The target is a phosphodiesterase from Arsenicicoccus.

Target sequence: MTARPSPSALQVLRLVGSAAGGLGLAAGLGAVAVARRDNPLHAFGRVATGTLTVTADAPASGVPLLDHPDHHHCTVRRSRAMSLAHHGPDVMGVAVRIEGAADDGGPADLLLASTGTGGLSRWLLRPHLREDGGPLTTLLPQLGPRGAVWLRLDPAGRSAYDLSWSGTHDRWHRVGRLELDGPWGEDRPLRFAPVDRPLAGLRPPTWVRVLRRPAYQAAQHLTTPAPPPRKRRAP

Starting minibinder sequence: MKKYTKEELKELMEETFKKHIPGADKISDNFVDLFLEEIEEDETVEEIEEEVEMLADFAAKIVAQAPGMTVNEVFAFIAITLFQ

The structures and binding effects described here may be plausible, but all are computed and none is measured.

## Step 1: K61Q+Q84V

The verdict on the K61Q+Q84V variant is that it is beneficial for predicted binding. On the binder's third helix, Gln61 lies against target Leu120 and Trp123 as lysine did, and adds a hydrogen bond to Trp123. A neutral amide may suit this nonpolar patch better than a charge. At the binder's C-terminus, Val84 gives up glutamine's contact with target Arg36 and hydrogen bond to Gln217, and meets target Leu29 instead. Either substitution could account for the gain, and both enter the parent sequence, the best design so far and the basis for the next step.

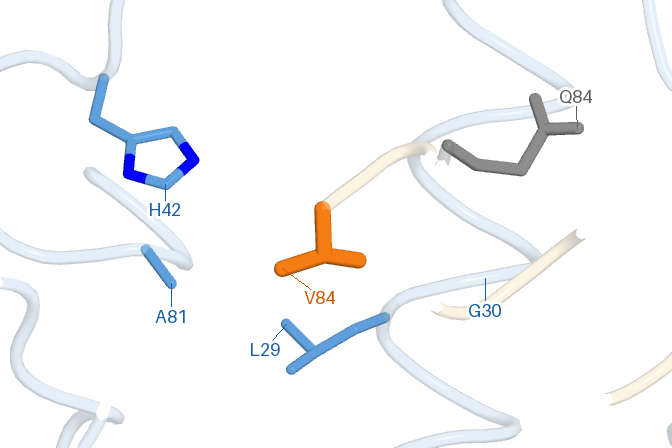
Q84V with the old binder laid onto the new pose, showing the old side chain in gray, the new one in orange and target residues, including Leu29 and Gly30, in blue. The close-ups each come from a single predicted structure, whose polar contacts are dashed; the text follows the consensus of the predictions, so the two can differ.

## Step 2: F58K+A66Q+F83W

Here's my read on F58K+A66Q+F83W: probably no real difference in predicted affinity. Binder Lys58 keeps phenylalanine's contacts with target Trp123 and Leu140 and hydrogen-bonds to the Trp123 backbone, but loses Trp207. In a binder loop, Gln66 bonds to the backbone of target Ser18 and Ala20, where alanine only grazed Leu23. Binder Trp83 trades target Val34 and Thr223 for Pro7, Val12 and Leu222, and hydrogen-bonds to Gln217. New hydrogen bonds need not bring a net gain, perhaps because polar groups must shed water to form them. The parent sequence stays.

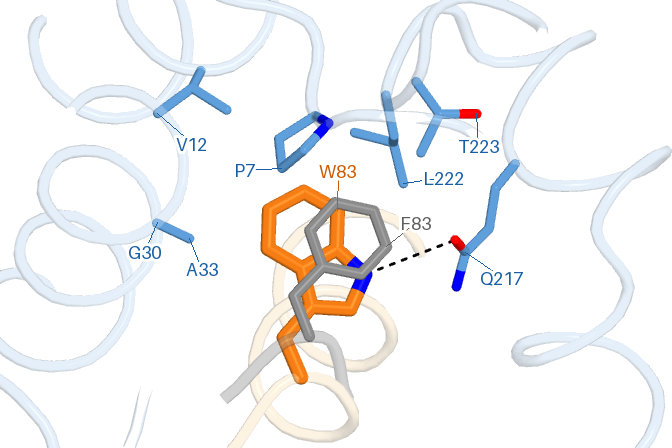
F83W among target residues including Pro7, Val12, Gln217 and Leu222.

## Step 3: E43L+M54L+V84Q

Were the binder to take on E43L+M54L+V84Q, the predicted result would be a large improvement in binding. On the binder's third helix, Leu54 keeps methionine's contacts with target Pro141 and Ala148 and exchanges Leu143 for Trp123. Leucine is less flexible and may settle into this hydrophobic patch at lower cost. Binder loop residue Leu43 stays against target Arg203 without glutamate's hydrogen bond to Thr206, while position 84 reverts to glutamine, leaving target Leu29 and just brushing Gln217. Binder Leu82 also moves from target Leu211 and Arg212 to Leu139 and Leu140. The credit cannot be divided, and all three substitutions are carried forward.

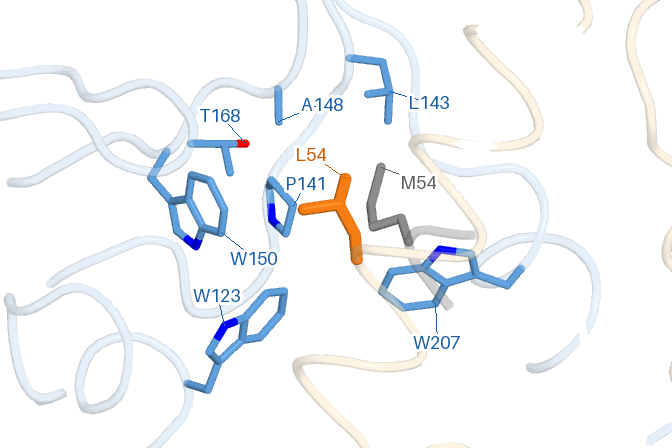
M54L with target residues including Trp123, Pro141, Leu143 and Ala148.

## Step 4: L34M+F35Y+Q61K

The annotation for L34M+F35Y+Q61K is affinity-reducing, as modelled. On the binder's second helix, Met34 adds target Arg213 and Ala215 to leucine's contacts, while Tyr35 keeps Thr206 and Trp207 but loses Val210. Binder Lys61 touches the same residues as Gln61, whose hydrogen bond is already absent in the current parent sequence. Binder Phe58 also loses target Trp207. Poorer aromatic packing or the restored charge could be responsible, and the variant is dropped.

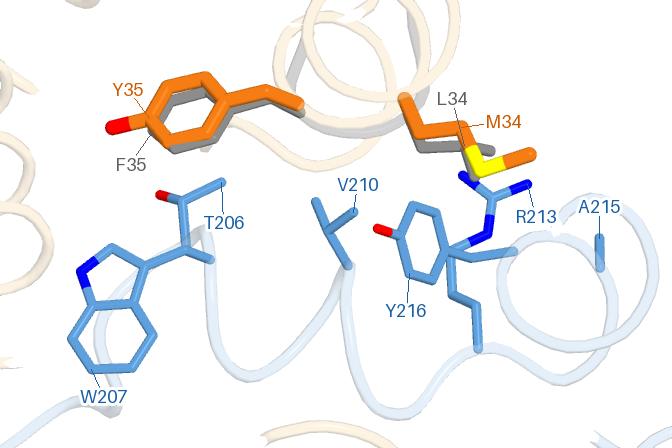
L34M+F35Y with target residues including Trp207, Val210, Arg213 and Tyr216.

## Step 5: F35Y+E50L+F75I

For the F35Y+E50L+F75I variant, the computed verdict is inconsequential. Here binder Tyr35 keeps all of phenylalanine's partners, target Thr206, Trp207 and Val210. Binder Leu50 loses glutamate's hydrogen bond to the target Ala148 backbone but gains Leu143, and binder position 75 remains marginal. Target Arg203 loses its salt bridge to binder Glu51 and pairs with binder Glu40 and Asp42 instead. These exchanges may roughly cancel, and the parent sequence is unchanged.

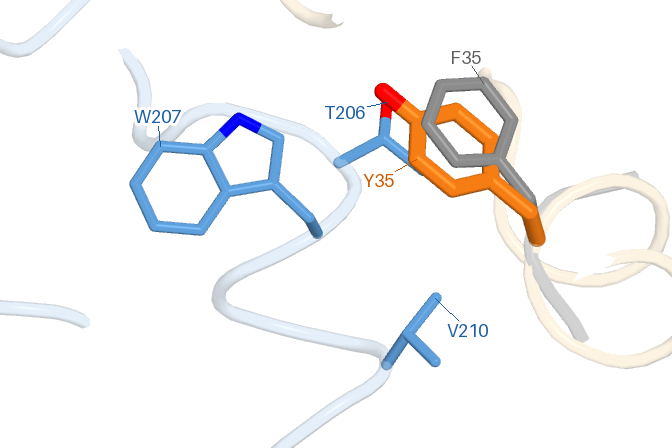
F35Y beside target Thr206, Trp207 and Val210.

## Step 6: F31W+F77W

My read on F31W+F77W is a probable large loss in predicted affinity. Binder Trp31 keeps target Val210 and Tyr216 but swaps Leu211 for Trp207. On the binder's fourth helix, Trp77 leaves target Leu13 and Val16 for Val12 and Leu124. The whole binder shifts, and its Glu50 loses the bond to target Ala148. At least one of these sites seems unable to take the larger ring in the original pose, so neither substitution is kept.

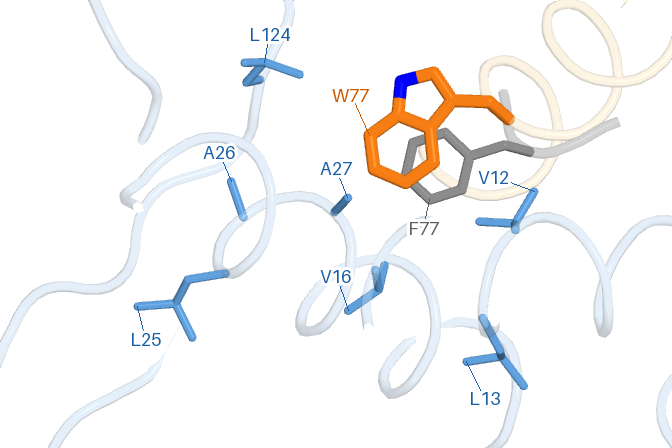
F77W with target residues including Val12, Leu13, Val16 and Leu124.

## Step 7: L34E+F58Y

Were the binder to take on L34E+F58Y, the expected result would be essentially no change in binding. Binder Glu34 retains leucine's contacts with target Val210 and Tyr216 and adds a salt bridge to Arg213. That arginine already pairs with binder Glu37 and Glu38, so another acid may add little. Binder Tyr58 sits against target Trp123, Leu140 and Trp207 just as phenylalanine does, suggesting room for the hydroxyl. The parent sequence is retained.

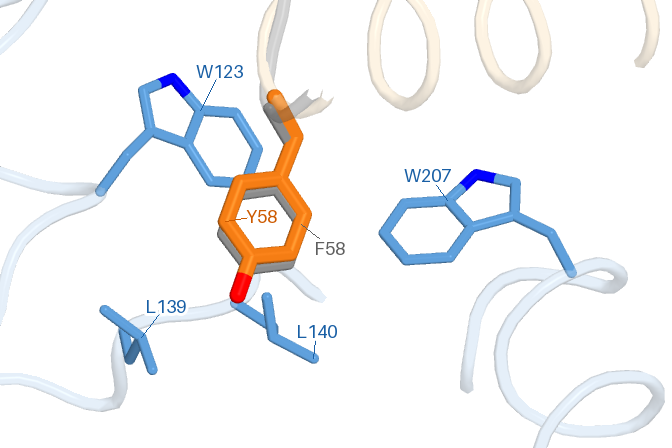
F58Y with target Trp123, Leu139, Leu140 and Trp207.

## Step 8: E38Y+I78V+L82Q

The predicted annotation for E38Y+I78V+L82Q is affinity-reducing. Binder Glu38 forms salt bridges with target Arg209 and Arg213, whereas tyrosine keeps only Arg213, through packing and a hydrogen bond. The binder moves, and its Glu37 loses a salt bridge to Arg213 too. Binder Val78 still meets target Leu211, but polar Gln82 holds only Leu140 and loses Leu139. Lost charge pairing is a plausible cause, though thinner hydrophobic contact may contribute. The variant is set aside.

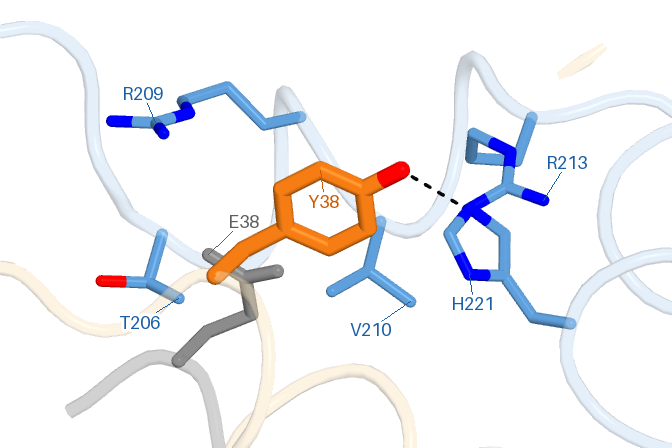
E38Y with target residues including Arg209, Val210 and Arg213.

## Step 9: E50Y+L55F+Q65D

The E50Y+L55F+Q65D variant is judged inconsequential for predicted binding. Binder Tyr50 preserves the bond to the target Ala148 backbone and adds one to Thr168, and binder Phe55 takes leucine's place against target Trp207. Where binder Gln65 hardly reached the target, Asp65 hydrogen-bonds to the backbone of Gly24, Ala26 and Ala27. These gains may be offset elsewhere, since binder Phe31 loses target Tyr216 and binder Glu51 loses its Pro205 contact and Trp207 bond. The parent sequence stands.

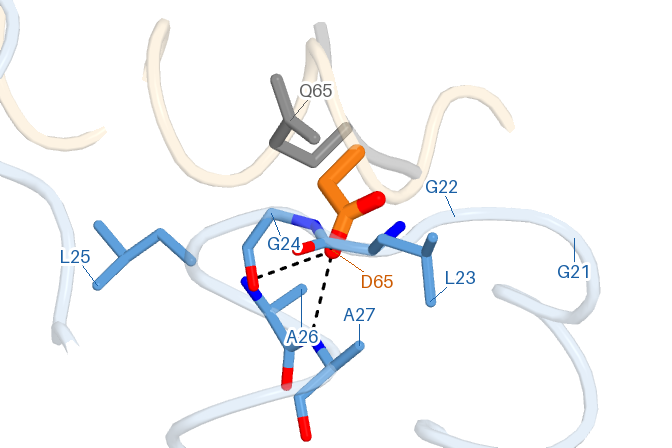
Q65D beside the target stretch from Gly21 to Ala27.

## Step 10: I39Q+M69V+E73Y

Here's my read on I39Q+M69V+E73Y: probably a large loss in modelled affinity. Binder position 39 only skims target Thr206 with either residue. The shorter Val69 loses methionine's contact with target Val16, and Tyr73 loses glutamate's contacts with target Pro225 and Pro228, neither finding a lasting replacement. The pose changes, and binder Phe58 parts from target Leu140 and Trp207. Contacts at the edge may therefore help to hold the central ones in place. None of these substitutions is kept.

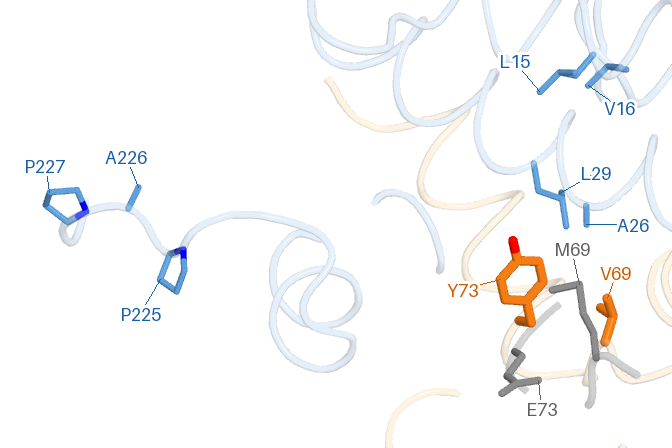
M69V+E73Y with target residues including Leu15, Val16 and Pro225.

## Step 11: E37W+E51D+L54K

Were the binder to take on E37W+E51D+L54K, the predicted result would be a large loss of binding. The variant cannot be placed reliably on the target, so only the old contacts offer clues. Tryptophan cannot reproduce binder Glu37's salt bridge to target Arg213. Aspartate may be too short for binder Glu51's links to target Arg203 and Thr206, and Lys54 would bring a charge to the nonpolar patch around target Trp123 and Pro141. Any of these could matter, and the parent sequence stays.

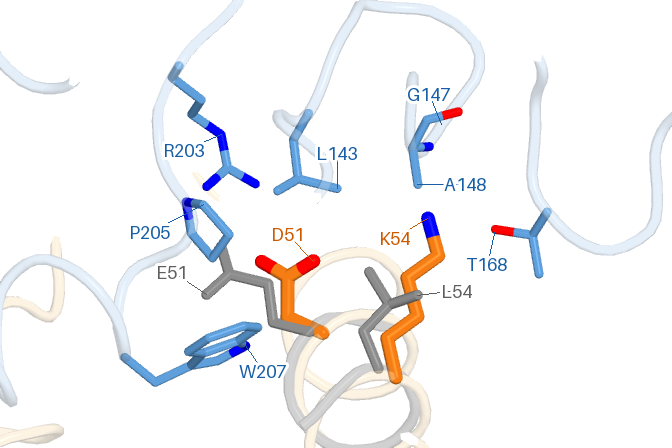
E51D+L54K with the variant laid onto the earlier design's pose, near target Leu143, Ala148, Arg203 and Pro205.

## Step 12: F31M+E51W

The computed annotation for F31M+E51W is strongly affinity-reducing. Again, no dependable bound arrangement emerges. In the parent sequence, binder Glu51 fits against target Leu143, Pro205 and Thr206 while pairing with Arg203, a role that a bulky, neutral tryptophan seems ill suited to fill. Met31 also removes the binder ring that rests on target Val210, Leu211 and Tyr216, so the blame may be shared. Both substitutions are discarded.

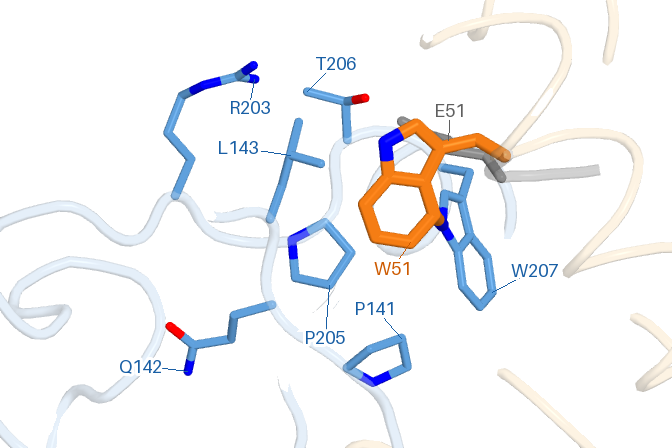
E51W with target residues including Leu143, Arg203, Pro205 and Thr206.

## Step 13: F35Y+Q61K

The verdict on the F35Y+Q61K variant is that it is detrimental to predicted binding. Both new binder residues keep their predecessors' target partners, so their own contacts do not explain the loss. Elsewhere, binder Phe58 loses target Trp207, as in step 4, and binder Phe77 and Ile80 lose target Leu13 and Val12, respectively. Since F35Y is tolerated in step 5 and K61Q is part of the gain in step 1, suspicion falls on Lys61, although no variant isolates it. The parent sequence is kept.

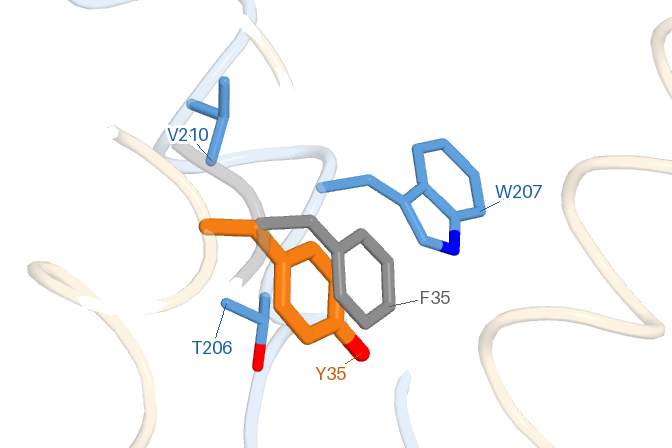
F35Y with target Thr206, Trp207 and Val210.

## Step 14: L43A+E51H

My read on L43A+E51H is a probable steep fall in predicted affinity. Binder His51 preserves glutamate's packing and hydrogen bonds but not its salt bridge to target Arg203, and the small Ala43 no longer reaches that arginine. Binder Glu47 picks up a salt bridge to it without rescuing the design. Step 5 loses the Glu51 bridge at no net cost, so the damage here may depend on also losing Leu43, or on which acids take over. The variant is not carried forward.

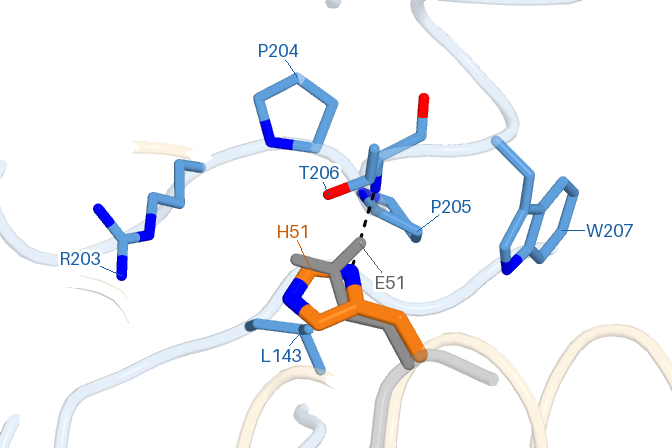
E51H with target residues including Arg203, Pro205, Thr206 and Trp207.

## Step 15: E73D+Q84N

Were the binder to take on E73D+Q84N, the expected result would be a loss of binding. Each side chain becomes one carbon shorter. Binder Asp73 leaves target Pro225 and Pro228 for Leu15 and a salt bridge with Arg14, while Asn84 lightly touches target Arg36 instead of Gln217. The binder repositions, separating its Glu50, Phe58 and Gln61 from their respective interactions with target Ala148, Trp207 and Leu120. The new salt bridge apparently fails to repay those losses, and the parent sequence stays.

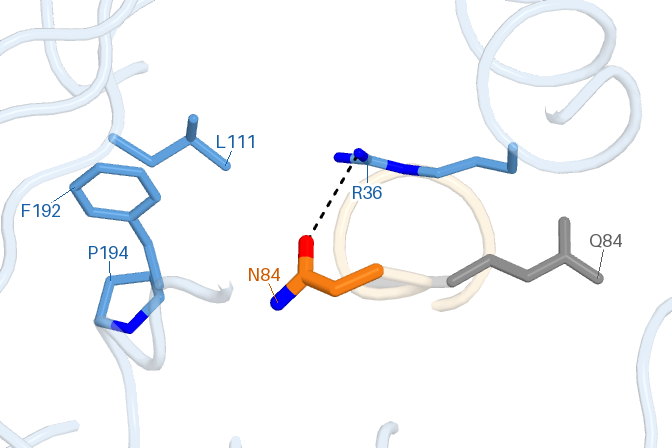
Q84N with the old binder laid onto the new pose, near target Arg36, Leu111, Phe192 and Pro194.

## What the predictions favor

The best design overall comes from step 3. It differs from the start by E43L+M54L+K61Q and is predicted to bind far better.

Final sequence: MKKYTKEELKELMEETFKKHIPGADKISDNFVDLFLEEIEEDLTVEEIEEEVELLADFAAQIVAQAPGMTVNEVFAFIAITLFQ

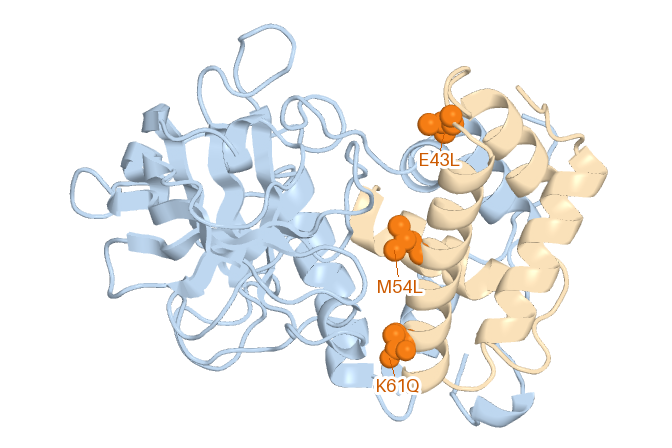
The whole final complex, with the target in pale blue, the binder in pale orange and the side chains that differ from the start as orange spheres.

The predictions favor a broad hydrophobic face on the binder. Its Phe31 and Phe35 cover the target surface around Trp207, Val210 and Leu211, and its Leu54 and Phe58 meet the patch formed by Trp123, Leu140 and Pro141, with neutral glutamine apparently preferable to lysine at binder position 61. Binder Met69, Phe77 and Ile80 cover target Val12, Leu13 and Val16, while binder Leu82 and Phe83 gather around target Leu140.

Beside this face, the predictions favor glutamates at binder positions 37 and 38 facing target Arg209 and Arg213, and Glu51 together with Leu43 at target Arg203. Every variant that replaces Glu51 fares far worse, though each carries other substitutions too. Binder positions 34, 50, 55, 58, 65, 75 and 83 accept alternatives in some combinations, without net gain.

The changes to avoid, all inferred from combined substitutions, are tryptophans at binder positions 31 and 77, lysine at 54 or 61, removal of the acids at 37, 38 or 51, and shorter side chains at 43, 69 or 73. Every variant that visibly shifts the pose is predicted to bind less well, whatever new contacts it makes.